# An antibody Fv against a cupin domain, residue by residue

The starting design was an antibody Fv set against a cupin type-2 domain-containing protein. Its heavy-chain CDR-H3 lay across a short helix and nearby strands of the target, while CDR-H1, CDR-H2 and light-chain CDR-L2 met the surrounding loops. Every structure and binding outcome here comes from computation, not from experiment.

Target sequence: MSYAKTNLRAVEDQAVKHGLSDHQEARFARTELGAAATGLAYLRVKPGMREAFAHRHGEAEEVVVVLSGGGRVKLDDELVDLTALDAVRVSPGVTRAFEAGDDGLEVLVFGPHVEGDAEIVQDFWDSY

Starting design: VH: QVQLQQWGAGLLKPSETLSLTCAVYGGSLGGHFWSWIRQPPGKGLEWIGEISESGSTNYNPSLKSRVTMSVDTSKNQFSLKVSSVTAADTAVYFCARTEDFINGMGVWGKGTTVTVSS VL: QSVLTQPPSASGTPGQRVSISCSGSSSNIGGETVWWYQQLPGTAPKLLIFVNKYRPSGVPDRFSGSKSGTSASLAISGLRSEDEADYYCAAKDRILRAIVFGTGTKVTVL

Numbering runs sequentially along each chain. Heavy-chain F101 sat among target Q14, L20, A26, F28 and F53. Heavy-chain E99 formed a salt bridge with target K17, and heavy-chain F33, S52 and S54 gathered around target E115. Each design below was compared with its parent, the best design up to that point.

## Around target F53 and I120

Light-chain V51L greatly reduced predicted binding. In the parent, this CDR-L2 valine rested against target F53 and I120 and made a backbone hydrogen bond with target Q122. The leucine design could not be placed reliably on the target, so its contacts are unknown, though the longer side chain may have fitted poorly. Valine stayed.

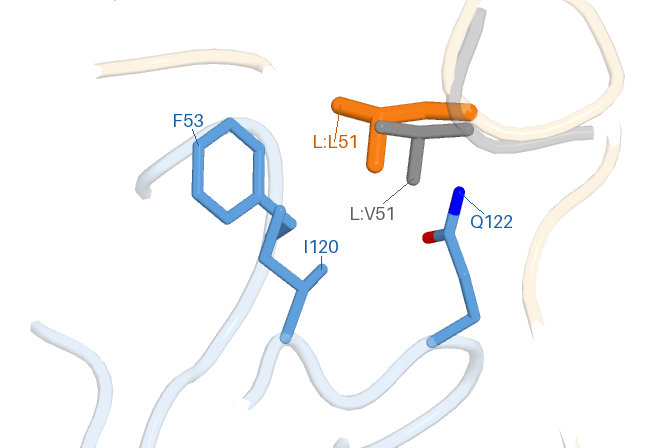
Light-chain V51L is shown with the old side chain in gray, the new one in orange, and target F53, I120 and Q122 in blue. Here and below, any dashes link polar atoms that lie close in one sampled model; a bond that most other predictions lack is treated as absent in the text.

With heavy-chain N103S, predicted binding was essentially unchanged. The CDR-H3 asparagine lay against target I120, which the shorter serine only grazed. That contact apparently contributed little in this parent, and the mutation was not kept.

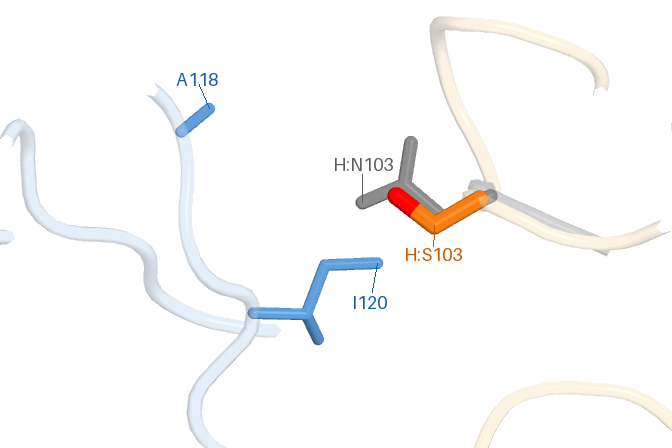
Heavy-chain N103S is shown beside target A118 and I120.

Light-chain Y54F left predicted binding about the same. Removing the hydroxyl cost a hydrogen bond to the backbone of target A52, but the ring still met target L20 and A52 and now touched F53 too. Either the bond mattered little or the added packing offset its loss. The starting design remained the parent.

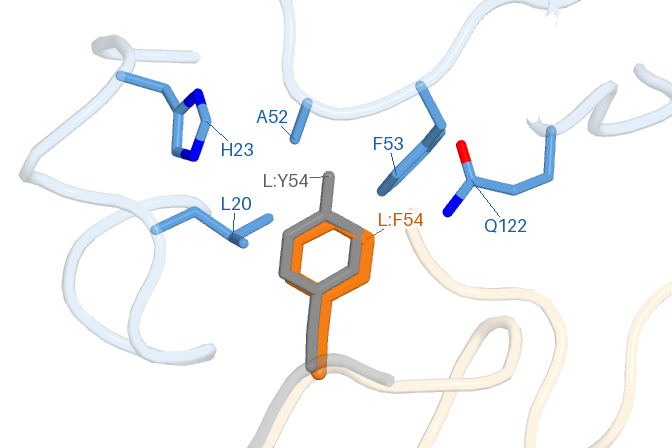
Light-chain Y54F appears among target L20, H23, A52, F53 and Q122.

## CDR-H1 and CDR-H2, facing target R30 and E115

Heavy-chain G31D improved predicted binding. Glycine, having no side chain, scarcely reached the helical target residues R30 and T31. Aspartate formed a salt bridge with R30 and a hydrogen bond with T31, so the gain probably came from giving these polar groups a complementary partner. This design became the parent.

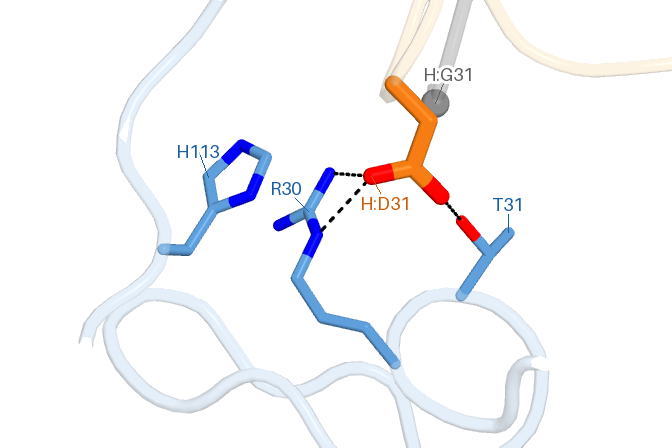
Heavy-chain G31D is shown with target R30, T31 and H113.

Predicted binding was reduced by heavy-chain S54R. The CDR-H2 serine had held target E115 through backbone and side-chain hydrogen bonds. Arginine merely leaned on E115, and although it found a hydrogen bond to the backbone of target A36, it brought positive charge close to target R30. Repulsion and the lost bonds likely outweighed the new contact, and serine was retained.

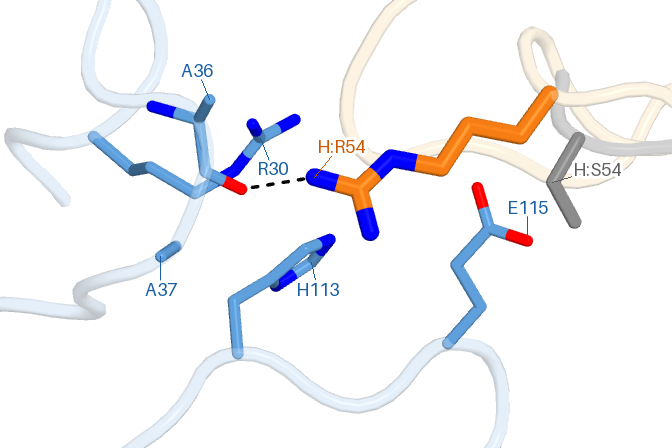
Heavy-chain S54R appears with target R30, A36, A37, H113 and E115.

Heavy-chain F33M reduced predicted binding and was set aside. The CDR-H1 phenylalanine had covered target E115 and G116, whereas methionine only brushed G116. Elsewhere, heavy-chain N103 gained a hydrogen bond to the backbone of target A118, and heavy-chain F101 lost touch with target H18. A flat ring may suit the exposed backbone around a glycine better than a flexible chain does.

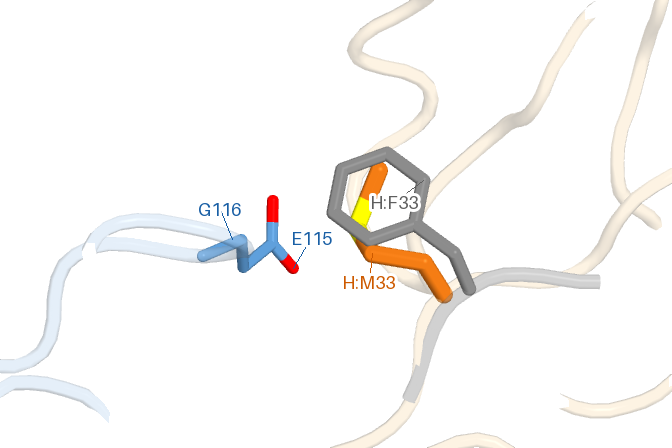
Heavy-chain F33M is shown next to target E115 and G116.

## Along light-chain CDR-L2

Light-chain V51L, now made in the parent carrying heavy-chain G31D, sharply reduced predicted binding. Leucine still met target F53 and I120, but valine's packing and backbone hydrogen bond with target Q122 were gone. Both residues are hydrophobic, so the two results at this position point to shape: compact valine may let the backbone approach Q122 where leucine cannot. The parent stood.

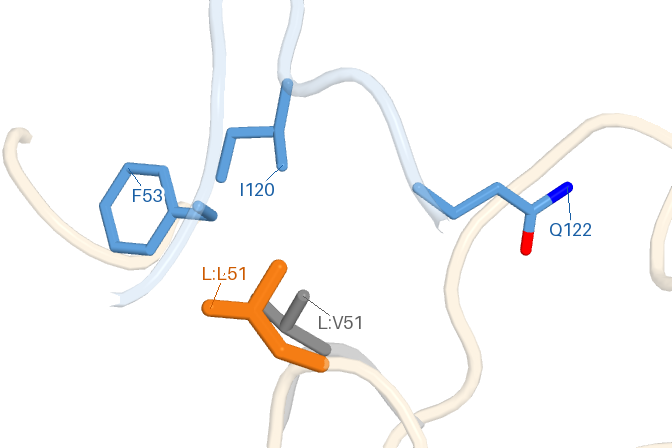
Light-chain V51L is drawn with target F53, I120 and Q122.

For light-chain R55P, predicted binding was reduced. Arginine had made only glancing contact with target H18 and G19, and proline kept just the touch on H18. So small a difference hardly explains the result. Proline restricts the backbone and may have disturbed the loop that presents light-chain V51 and Y54. Arginine stayed.

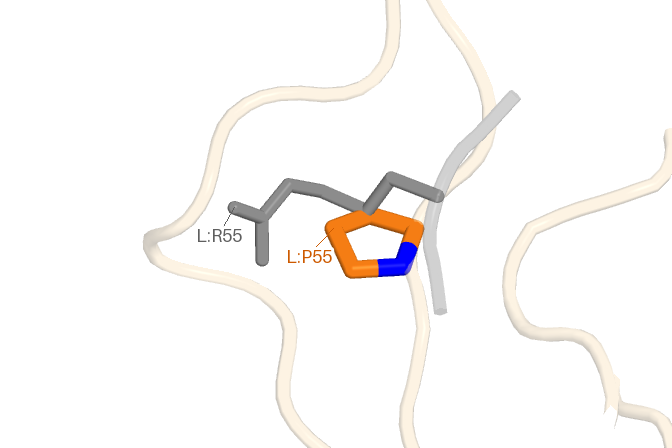
Light-chain R55P is shown with no target residue near enough to draw.

Light-chain P56K lowered predicted binding and was dropped. Proline skimmed target K17, H18 and G19, while lysine skimmed only K17 and H18. In the heavy chain, D100 gained contact with target F28 and F101 lost contact with target H18. These shifts give no clear cause, though a looser loop or a positive charge near target K17 could have contributed.

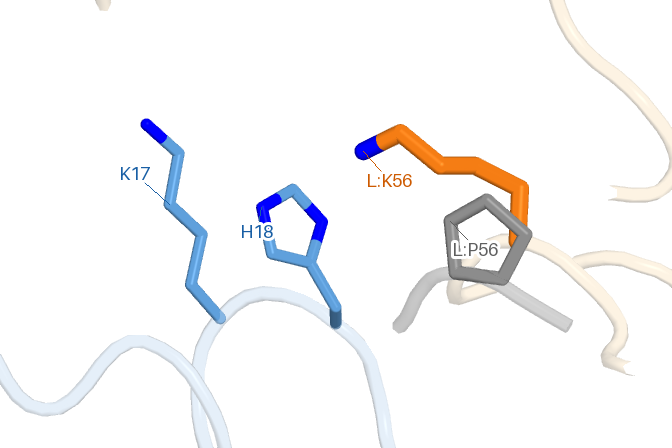
Light-chain P56K appears beside target K17 and H18.

## The tip of heavy-chain CDR-H3

Heavy-chain I102R caused a large reduction in predicted binding. Isoleucine had rested on target H18, but arginine lay against target G116, which heavy-chain F33 no longer touched. Heavy-chain F101 also moved, leaving target Q14 and H18 for H55, A118 and I120. A long, charged side chain seems to have been incompatible with the parent's pose, and isoleucine was kept.

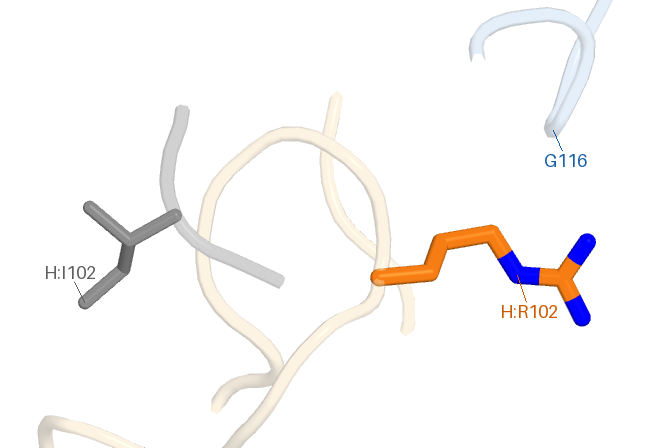
Heavy-chain I102R is shown near target G116, with the old binder laid onto the new pose.

Predicted binding was improved by heavy-chain D100Q. Neither residue held a steady contact with the target in this comparison, so the contacts do not explain the gain. Removing a negative charge might have helped near a target rich in acidic residues, or altered the loop's preferred shape. The new parent carried heavy-chain G31D + D100Q.

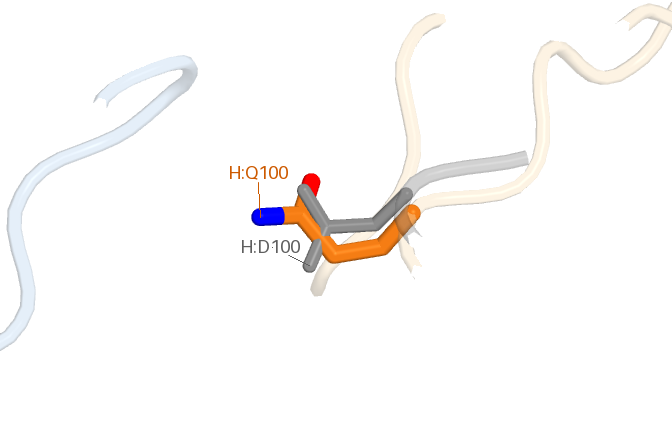
Heavy-chain D100Q is shown with no target residue close enough to include.

Heavy-chain F101L reduced predicted binding. Phenylalanine had spanned target Q14, H18, L20, A26, F28 and F53, and leucine kept all of these except L20 and F53. New packing of heavy-chain E99 against target H18 and heavy-chain Q100 against target F28 did not make up the difference. The pocket probably needed the reach of the aromatic ring, which was retained.

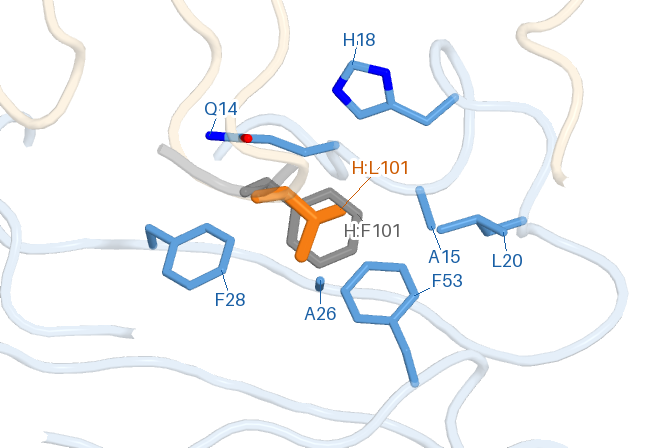
Heavy-chain F101L appears among target Q14, A15, H18, L20, A26, F28 and F53.

After heavy-chain N103L, predicted binding was effectively unchanged. Leucine lay against target I120 just as asparagine had. Offering a hydrophobic partner to that isoleucine brought no evident benefit, so the parent kept its asparagine.

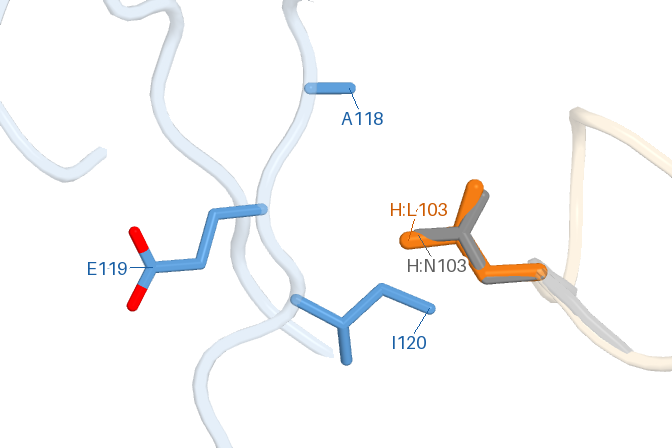
Heavy-chain N103L is shown with target A118, E119 and I120.

## Around target K17, H18 and I120

Light-chain F50L, in the framework just before CDR-L2, improved predicted binding. Phenylalanine had touched target H18 and L20, while leucine touched only H18. Light-chain S57 also lost hydrogen bonds to the backbone of target V16, K17 and G19. These losses cannot account for a gain, although the smaller side chain may have eased crowding. The mutation joined heavy-chain G31D + D100Q in the parent.

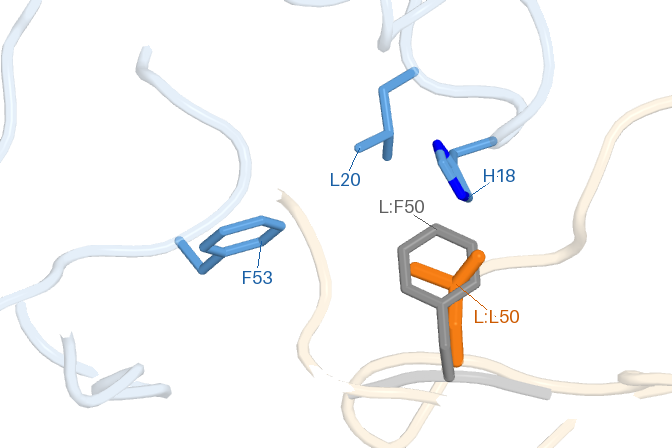
Light-chain F50L is drawn beside target H18, L20 and F53.

With light-chain T33D, predicted binding was reduced. The CDR-L1 threonine had sat against target I120, whereas aspartate touched and hydrogen-bonded to target Q122. Meanwhile, heavy-chain F101 left target Q14, H18 and L20 for H55, A118 and I120. The new polar contact seems to have come at the cost of displacing that ring, and threonine stayed.

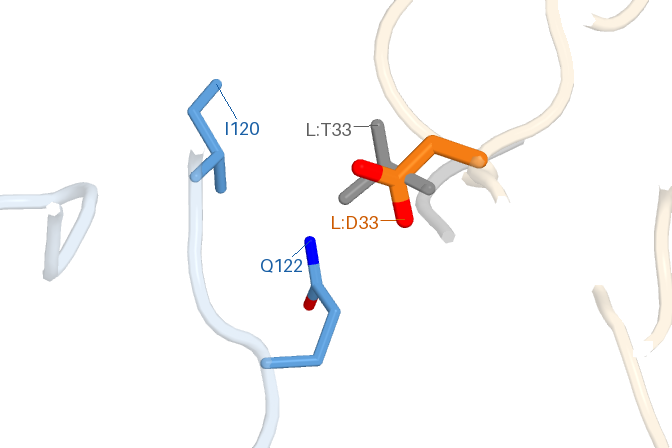
Light-chain T33D appears with target I120 and Q122.

Heavy-chain N103L, repeated in the parent carrying light-chain F50L, reduced predicted binding and was not kept. Asparagine had met target I120, but here leucine found no lasting contact, and heavy-chain F101 lost target H18. The same mutation had been neutral before light-chain F50L, which suggests that tolerance in one chain can depend on a residue in the other.

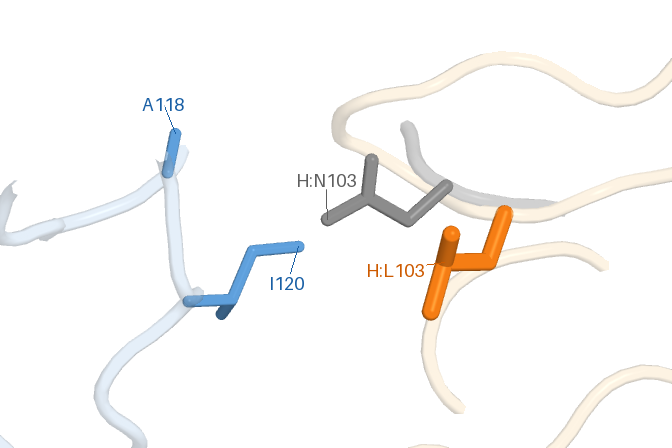
Heavy-chain N103L is shown next to target A118 and I120.

Heavy-chain E99Q greatly reduced predicted binding. Glutamine is close to glutamate in size but uncharged, and the salt bridge with target K17 gave way to packing against target H18. Heavy-chain F33 lost target E115, and heavy-chain F101 shifted from target Q14 and H18 to H55, A118 and I120. The charge pair probably held CDR-H3 in place, and may also have offset the repulsion between heavy-chain R97 and target K17. Glutamate was retained.

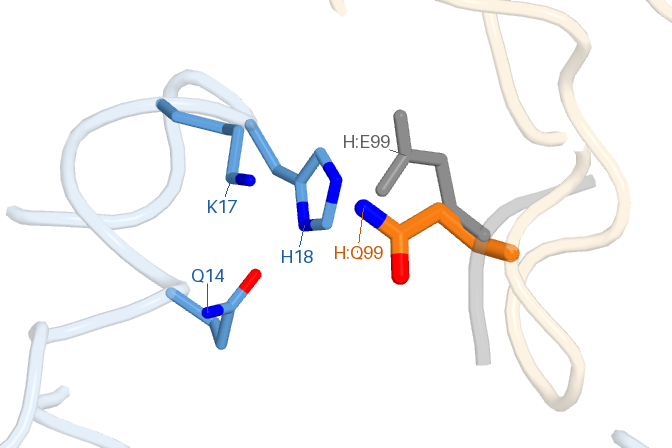
Heavy-chain E99Q is drawn with target Q14, K17 and H18.

## The interface as a whole

The best design of the series carried heavy-chain G31D + D100Q and light-chain F50L. Its predicted binding was greatly improved over the start, and its interface was modelled with confidence. In that model, heavy-chain Q100 touched target F28, and light-chain S57 made a backbone-to-backbone hydrogen bond with target K17.

Final design: VH: QVQLQQWGAGLLKPSETLSLTCAVYGGSLGDHFWSWIRQPPGKGLEWIGEISESGSTNYNPSLKSRVTMSVDTSKNQFSLKVSSVTAADTAVYFCARTEQFINGMGVWGKGTTVTVSS VL: QSVLTQPPSASGTPGQRVSISCSGSSSNIGGETVWWYQQLPGTAPKLLILVNKYRPSGVPDRFSGSKSGTSASLAISGLRSEDEADYYCAAKDRILRAIVFGTGTKVTVL

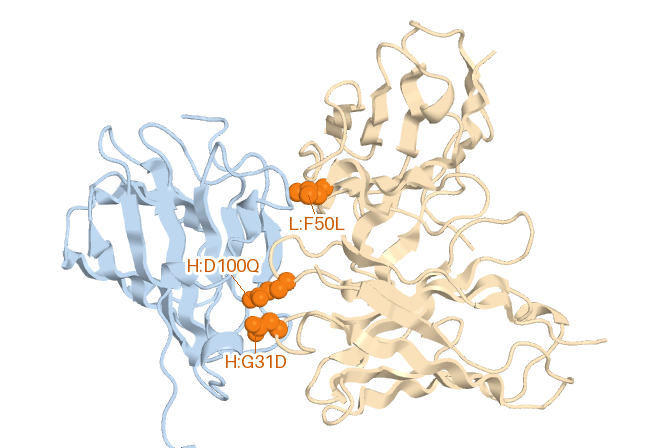
The whole final complex is shown with the target in pale blue, the binder in pale orange, and side chains that differ from the start as orange spheres.

The predictions favored acidic partners for the target's basic residues, with heavy-chain E99 facing K17 and heavy-chain D31 facing R30. They preferred aromatic rings at heavy-chain 101, in the pocket lined by target L20, F28 and F53, and at heavy-chain 33, over target E115 and G116. A small hydrogen-bond donor at heavy-chain 54 suited target E115. Aliphatic residues did best at heavy-chain 102 and light-chain 50, beside target H18, as did compact valine at light-chain 51 and neutral glutamine at heavy-chain 100. Light-chain 54 accepted either tyrosine or phenylalanine, while tolerance at heavy-chain 103 depended on the parent.

The models most strongly disfavored leucine at light-chain 51, arginine at heavy-chain 102 and loss of the charge at heavy-chain 99. They also argued against arginine at heavy-chain 54, aspartate at light-chain 33, proline at light-chain 55 and lysine at light-chain 56. Whenever heavy-chain F101 slid from target Q14 and H18 toward H55, A118 and I120, predicted binding was reduced, so the predictions favored keeping that ring seated over adding contacts elsewhere.